The target is a PIN domain-containing protein from unclassified Acidobacteriota.

Target sequence, possibly a single domain of the protein: MADASGGARGGNLCHEIYGLAAISLWEVAKKVRLEKLLLPKDLPGWFADALAPTIEVLPMTAQVVTDAMRLPEFPNRDPADELIVASARVHKLILVTTDAKLKDYHHARVHYFKPALRAKRT

Starting nanobody, numbered sequentially like the target: EVQLLESGGGLVQPGGSLRLSCAASGRLPFVLSMAWFRQAPGKERELVSEIIIFRGPEYADSVKGRFTISRDNSKNTLYLQMNSLKPEDTAVYYCNARLLEGGSEHDYWGQGTLVTVSS

In silico complex, binder last:
Amino acid sequence: MADASGGARGGNLCHEIYGLAAISLWEVAKKVRLEKLLLPKDLPGWFADALAPTIEVLPMTAQVVTDAMRLPEFPNRDPADELIVASARVHKLILVTTDAKLKDYHHARVHYFKPALRAKRT
Amino acid sequence: EVQLLESGGGLVQPGGSLRLSCAASGRLPFVLSMAWFRQAPGKERELVSEIIIFRGPEYADSVKGRFTISRDNSKNTLYLQMNSLKPEDTAVYYCNARLLEGGSEHDYWGQGTLVTVSS
Repeated sequence: MADASGGARGGNLCHEIYGLAAISLWEVAKKVRLEKLLLPKDLPGWFADALAPTIEVLPMTAQVVTDAMRLPEFPNRDPADELIVASARVHKLILVTTDAKLKDYHHARVHYFKPALRAKRT
Repeated sequence: EVQLLESGGGLVQPGGSLRLSCAASGRLPFVLSMAWFRQAPGKERELVSEIIIFRGPEYADSVKGRFTISRDNSKNTLYLQMNSLKPEDTAVYYCNARLLEGGSEHDYWGQGTLVTVSS
């Protein structure tokens, strides 16, 4: 699973369309195929529920790929993270992520939040 | 403003099933996560299951394989299907939503619904 989603616009309106980097869909599907993630329904049905109707999938354009290859001081080498961060940068969106390695990446606008399951570890 | 309302709790025998629902009122800002927590008498509130935006569901070890969390975005409703219930599942179950609104994170809780598993 991608630890990051497409950015959210910093508006006060509830009906803004939010973006999701296309590679995030592939990451979910890959984790299901590798049995690292169990979904309550099949992939097409789950994607339909997850993307309705306020989420727009951001394509992997040449501009996005170019930016991904030139990310300054990027803290990891995961190609999916590179594409997700580049998608947020190119589209001037806030990157929403649970990946702590990205929380202080100052070459993108990042909103980090910690999953409740990890926060409750005893 | 967001209000969460749980339903579906009740009394059930060990081995039985219940389905909890959490309906969110109004238009939701950007949803970061939705989750079910529970609190048994005399114990701390604990996470049961969580759906994080664009990630699949995650579960506490004690409920894996027995509980299934799901969300219907078209109805702004979170579900918890609870199968193979055990007496230790007895608790008040709370719905939680974490939302991103105007660049700030907001945390909302429902009032809870009681689940009793009686042997």

Every structure here was computed, and every gain, loss or tie is an estimate rather than a measurement.

The first design swapped Gly56 to Tyr in the binder's CDR2. The glycine only grazed target Leu37, Leu39 and Trp46. The ranking was essentially unchanged. The tyrosine lay against target Leu37, the pose shifted, and binder Leu32 reached target Val96, but these contacts brought no net benefit. The starting sequence remained the working design.

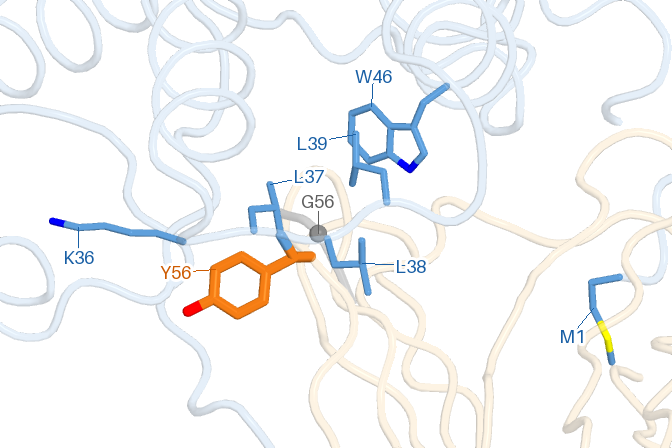
Gly56 to Tyr near target Leu37, Leu39 and Trp46, with the old side chain in gray, the new one in orange and target residues in blue. Dashes in these pictures mark polar contacts in a single prediction; the description keeps to bonds found in a majority of the models.

The next design combined Ile52 to Asp in CDR2 with Leu100 to Arg in CDR3. Ile52 had rested on target Phe113 and Pro115, and Leu100 on target His111. This design ranked far worse and was dropped. No reliable pose emerged, so its contacts could not be read. Both swaps put a charge where a hydrocarbon side chain had met a ring, which probably carried a desolvation cost, although their separate effects are unknown.

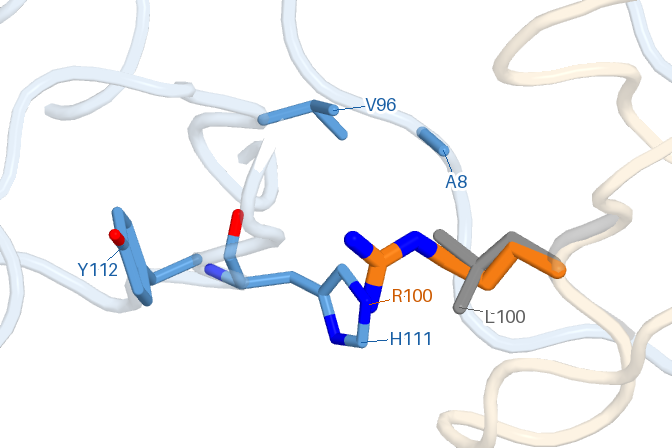
Leu100 to Arg, laid onto the earlier design's pose, near target Val96, His111 and Tyr112.

In CDR1, Arg27 to Thr was paired with Phe30 to Thr. The arginine had touched target Cys14 and hydrogen-bonded to His15, while the phenylalanine lay on target Tyr18 and Val96. The modelled interface held level, and neither swap was kept. In a shifted pose, Thr27 had no lasting contact, while Thr30 stayed against target Tyr18 and hydrogen-bonded to Glu16. The new bond may have offset the lost contacts, or those contacts may have contributed little.

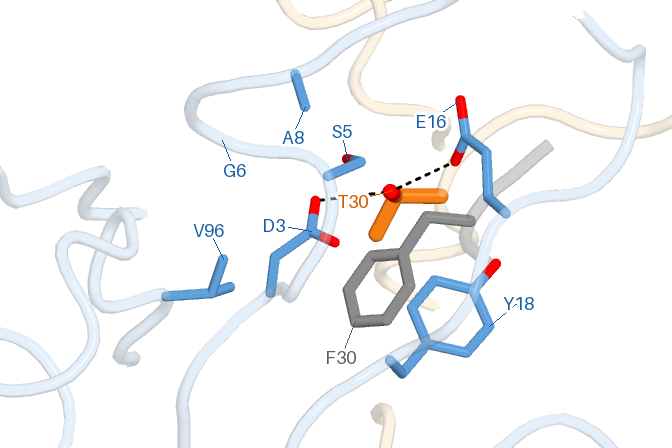
Phe30 to Thr beside target Glu16, Tyr18 and Val96.

Gly102 to Leu added a side chain at a CDR3 position that had no consistent contact with the target. The design ranked about the same and was set aside. The leucine met target His15 as the pose moved, and binder Glu105 settled against target His111. Touching a loop histidine perhaps buried too little nonpolar surface to matter.

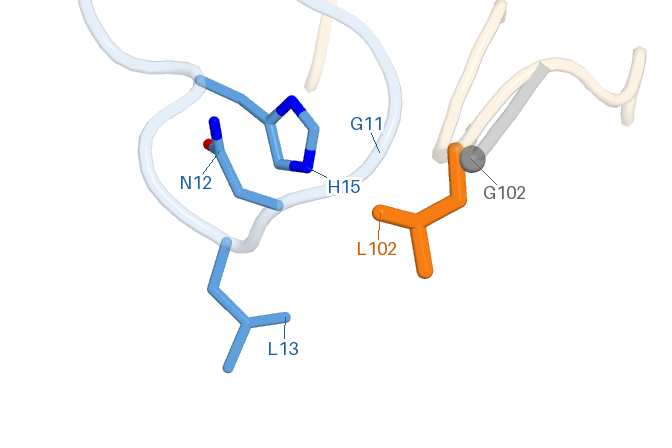
Gly102 to Leu near target Asn12, Leu13 and His15.

Phe54 to Met replaced a CDR2 ring that sat against target Ser5, Leu20 and Ile55. Predicted binding stayed much as it was, so the working design retained phenylalanine. With some movement of the pose, methionine kept the contact with target Leu20 and reached Ala50. A flexible hydrophobic chain could apparently stand in for the ring on this largely nonpolar surface.

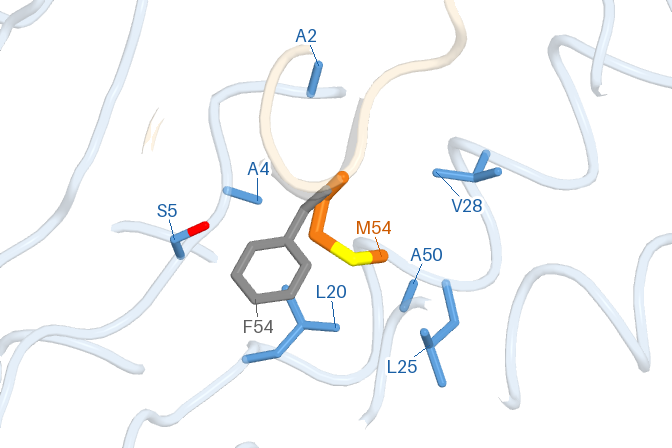
Phe54 to Met among target Ser5, Leu20 and Ala50.

Two CDR2 swaps then came together, Ile53 to Leu and Arg55 to Ile. Ile53 had no regular partner on the target. Arg55 formed a salt bridge with target Asp3 and a hydrogen bond to Thr98, but also lay near the positive charge of target Arg118. The modelled interface improved, and this became the working design.

Leu53 now reached target Ile55, the binder's own Ile55 lay on target Ala4 and Thr98, and binder Glu105 pressed against target His111. Added nonpolar contact and relief of charge repulsion may have outweighed the lost salt bridge, though the gain cannot be assigned to either swap alone.

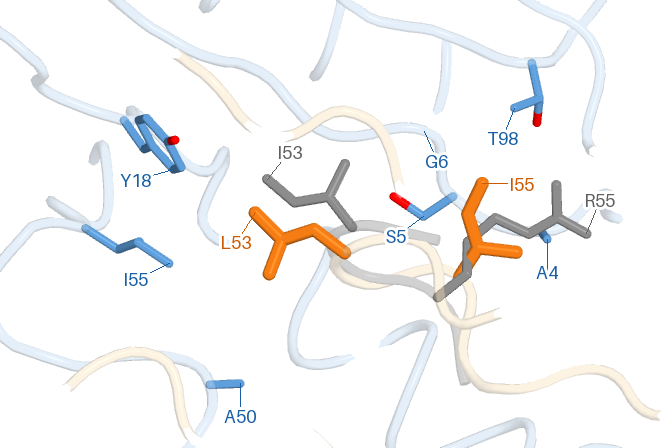
Ile53 to Leu and Arg55 to Ile, with target Ala4, Ile55 and Thr98.

Phe54 to Tyr added a hydroxyl to the binder ring, which by now touched target Leu20, Ala50, Leu51 and Ile55. The design ranked level with the working design and was not adopted. Tyrosine held on to target Leu20 and Ile55 without forming a hydrogen bond. As with methionine, preserving contact with Leu20 may have been enough.

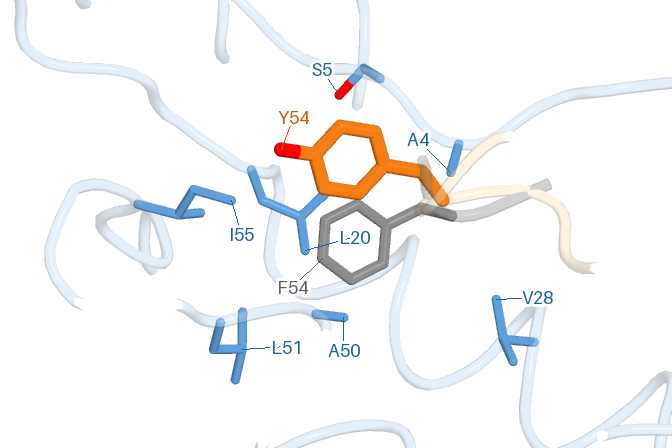
Phe54 to Tyr beside target Leu20, Ala50, Leu51 and Ile55.

Leu53 to Trp in CDR2 was tested with Gly103 to Gln in CDR3. The leucine had leaned on target Ile55, and the glycine only brushed target His111. The modelled interface neither improved nor deteriorated, and both swaps were left behind. Tryptophan spread across target Ala4, Ser5, Leu20 and Ile55, and glutamine met target Ile94. Binder Phe54 also reached target Ser24 and Val28, and binder Ile55 reached target Ala2. There was evidently room for a large ring, but the contacts do not explain why broader coverage brought no gain.

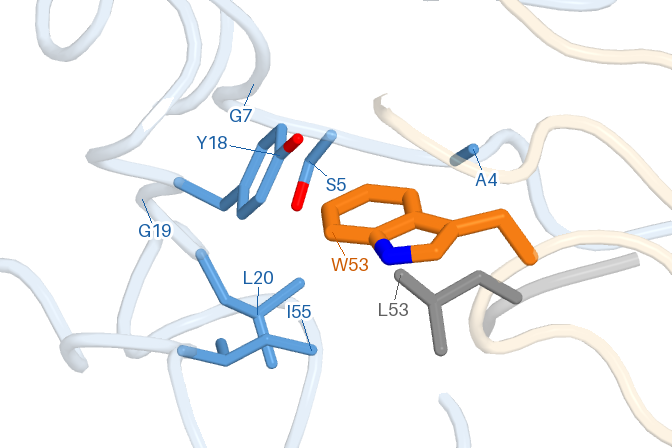
Leu53 to Trp against target Ala4, Ser5, Leu20 and Ile55.

Leu32 to Glu changed a CDR1 residue that lay against His111 and Phe113 on a target strand. The resulting design was expected to be a weaker binder and was rejected. Glutamate hydrogen-bonded to target His111 and still touched Phe113, but binder Arg98 lost its hydrogen bond to the backbone of target Lys114. A carboxylate gives up favorable contact with water when pressed against an aromatic ring, and the new bond probably did not repay that cost.

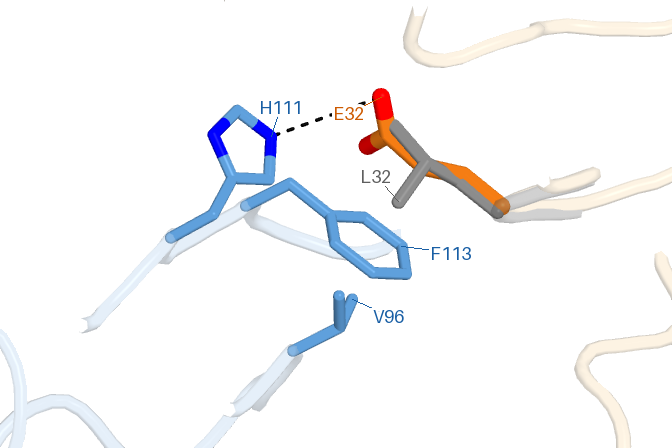
Leu32 to Glu next to target Val96, His111 and Phe113.

Phe54 to Tyr returned, this time with Glu105 to Leu in CDR3. Phe54 had covered the patch around target Leu20 and Ile55, while Glu105 both hydrogen-bonded to target His111 and lay against it. The ranking fell sharply, and the pair was discarded. The complex could not be placed with confidence. Because Tyr54 alone had been neutral in the same background, suspicion fell on Leu105, whose side chain cannot hydrogen-bond, although an effect of the combination remained possible.

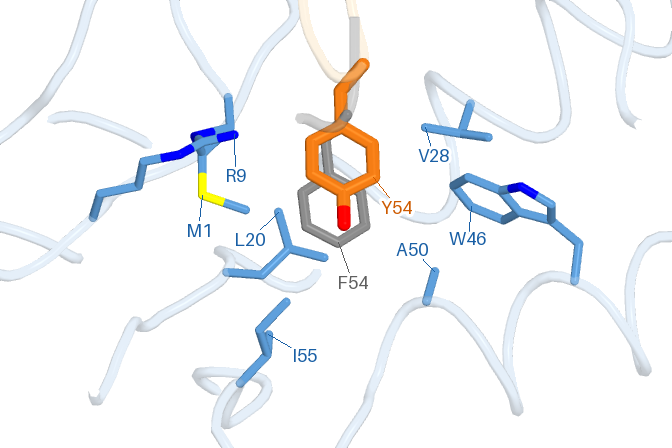
Phe54 to Tyr near target Leu20, Ala50 and Ile55.

Another design enlarged Phe30 to Trp in CDR1 and shortened Ile52 to Val in CDR2. Phe30 had contacted target Tyr18 and Val96, and Ile52 target Phe113 and Pro115. The modelled interface deteriorated, so the working design stood.

Tryptophan lay along target Gly6, Gly7, Ala8 and Tyr18, with a backbone hydrogen bond to Tyr18, while valine kept the partners of isoleucine. Binder Glu50 gained a hydrogen bond to the backbone of target Leu117. However, binder Leu53 lost target Ile55, and framework Ser70 lost target Pro40. The larger ring may have disturbed the fit, or valine may have filled its site less well; this design could not distinguish the two.

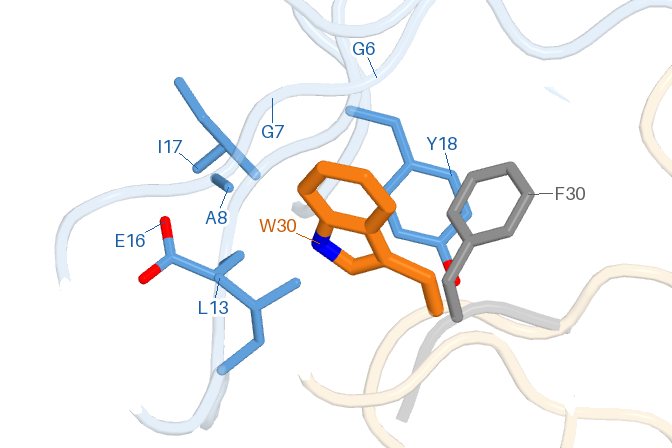
Phe30 to Trp alongside target Gly6, Gly7, Ala8 and Tyr18.

Binder Ile55 to Asn put a polar group where the CDR2 isoleucine had touched target Ala4 and Thr98. The design was expected to bind about equally well, and isoleucine stayed. Asparagine hydrogen-bonded to target Thr98, apparently an even trade for the nonpolar contact. In this pose, the position accepted an uncharged residue of either kind.

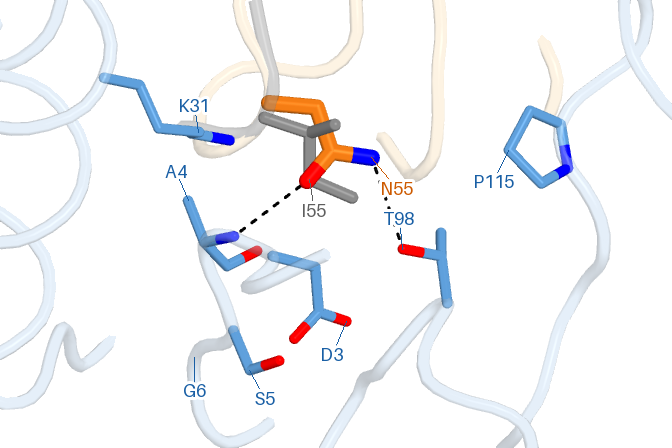
Binder Ile55 to Asn near target Asp3, Ala4 and Thr98.

Glu105 to His altered the CDR3 residue that leaned on target His111 and hydrogen-bonded to it. This design ranked worse and was not kept. Histidine also made a hydrogen bond to target His111, but its ring rested on target Phe113. A hydrogen bond alone therefore seemed insufficient. Taken with the leucine variant, this suggested that glutamate's charge or flexible reach suited His111.

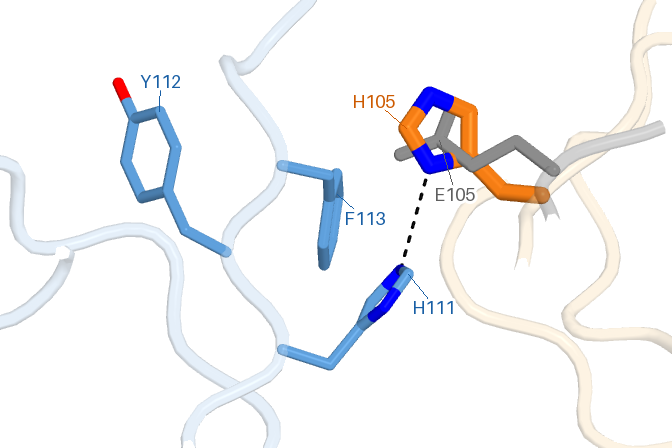
Glu105 to His beside target His111, Tyr112 and Phe113.

Gly56 to Tyr was tried again, now in a CDR2 carrying Leu53 and Ile55. Here the glycine made only glancing contact with target Leu37. The design was expected to be a stronger binder and became the working design.

The pose shifted, and tyrosine settled on target Ala4 and the helix residue Val28. Binder Phe30 gained target Ala8, and Leu53 exchanged target Ile55 for Ser5 and Val96, while binder Ser70 left target Pro40. In the starting sequence, the same tyrosine had met target Leu37 to no advantage. The intervening swaps probably let it reach a better site, a reminder that a residue's value depends on its neighbors.

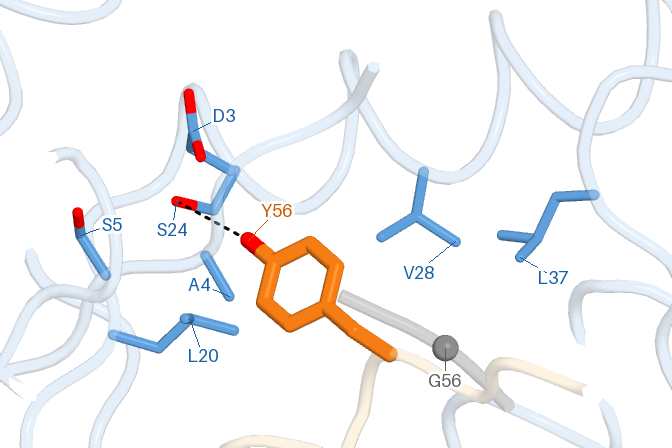
Gly56 to Tyr with target Ala4, Val28 and Leu37.

Arg98 to Ile replaced a CDR3 side chain that hydrogen-bonded to the backbone of target Lys114. The modelled interface deteriorated, and arginine was retained. Isoleucine lay on target Phe113, and binder Glu50 and Glu58 gained contacts with target Leu117, but Phe30 lost target Ala8. Isoleucine has no side-chain donor for a backbone carbonyl, and nonpolar contact apparently could not replace that bond.

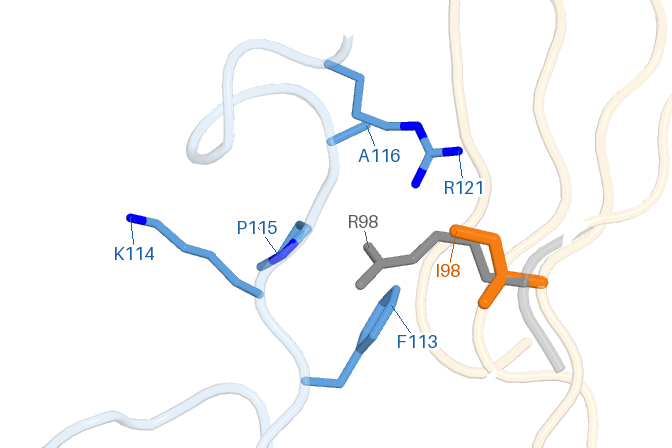
Arg98 to Ile near target Phe113, Lys114 and Pro115.

Ile52 to Leu changed only the branching of the CDR2 side chain resting on target Phe113 and Pro115. The design ranked better and took over as the working design. Leucine kept both partners and also reached target Ala4, while binder Glu50 gained a hydrogen bond to the backbone of target Leu117. Branching farther from the backbone probably filled this nonpolar site more fully, consistent with the poorer showing of the paired designs containing valine or aspartate.

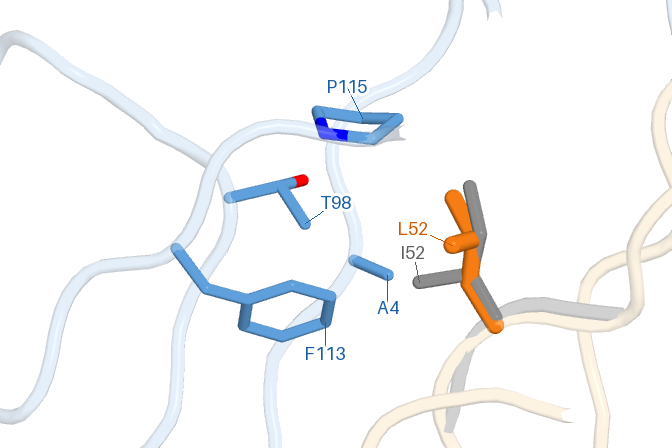
Ile52 to Leu among target Ala4, Phe113 and Pro115.

Tyr56 to Gly removed the CDR2 ring that lay on target Ala4 and Val28. The modelled interface deteriorated greatly, so tyrosine was kept. Glycine only skimmed target Leu37 and Trp46, and the pose moved. Binder Ile51 picked up target Trp46, and Phe54 picked up target Ala50 and Leu51. Meanwhile, binder Pro29 lost its backbone hydrogen bond to target Tyr18, Phe30 lost target Ala8, and Leu53 lost target Ala4. These scattered losses suggested that the tyrosine steadied the placement of both CDR1 and CDR2.

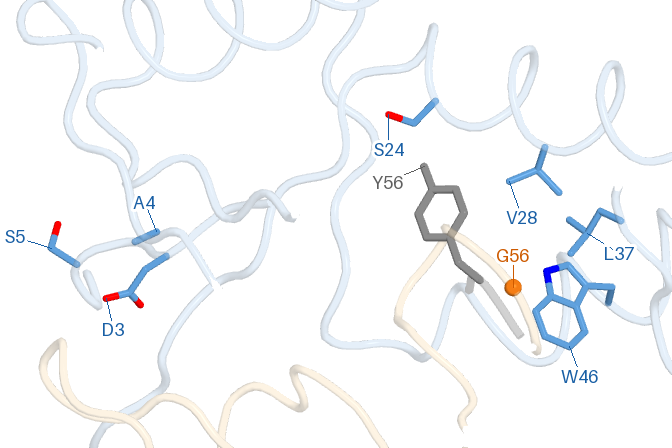
Tyr56 to Gly near target Ala4, Val28, Leu37 and Trp46.

The best design overall carried Ile52 to Leu, Ile53 to Leu, Arg55 to Ile and Gly56 to Tyr, all in CDR2. It ranked far better than the start, and its interface was predicted with confidence.

Final sequence: EVQLLESGGGLVQPGGSLRLSCAASGRLPFVLSMAWFRQAPGKERELVSEILLFIYPEYADSVKGRFTISRDNSKNTLYLQMNSLKPEDTAVYYCNARLLEGGSEHDYWGQGTLVTVSS

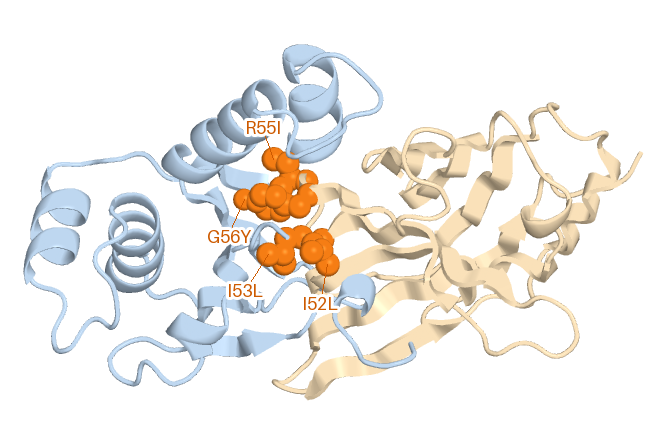
The whole final complex, with the target in pale blue, the binder in pale orange and the side chains that differ from the start as orange spheres.

For this target, the predictions favored a hydrophobic CDR2. Leu52 fitted against target Ala4, Phe113 and Pro115, Leu53 covered target Ala4, Ser5, Val96 and Phe113, and Tyr56 spanned target Ala4 and Val28 once its neighbors had changed. Position 54, on target Leu20, tolerated phenylalanine, methionine or tyrosine. Position 55 accepted isoleucine or asparagine in an earlier pose, and its isoleucine ended against target Val28, Phe47 and Ala50.

Around this core, the predictions favored keeping Leu32 on target Phe113, Arg98 as a donor to the backbone of target Lys114, and Glu105 at target His111. The best model also had CDR1 backbone hydrogen bonds to target Tyr18 and bonds from Glu50 to the backbone of target Ala116 and Leu117. The predictions argued against charge at position 32, replacing Arg98 or Glu105, and returning position 56 to glycine. Charges at 52 and 100, and Trp30 with Val52, were disfavored as pairs. Extra bulk at the CDR3 glycines brought no predicted gain.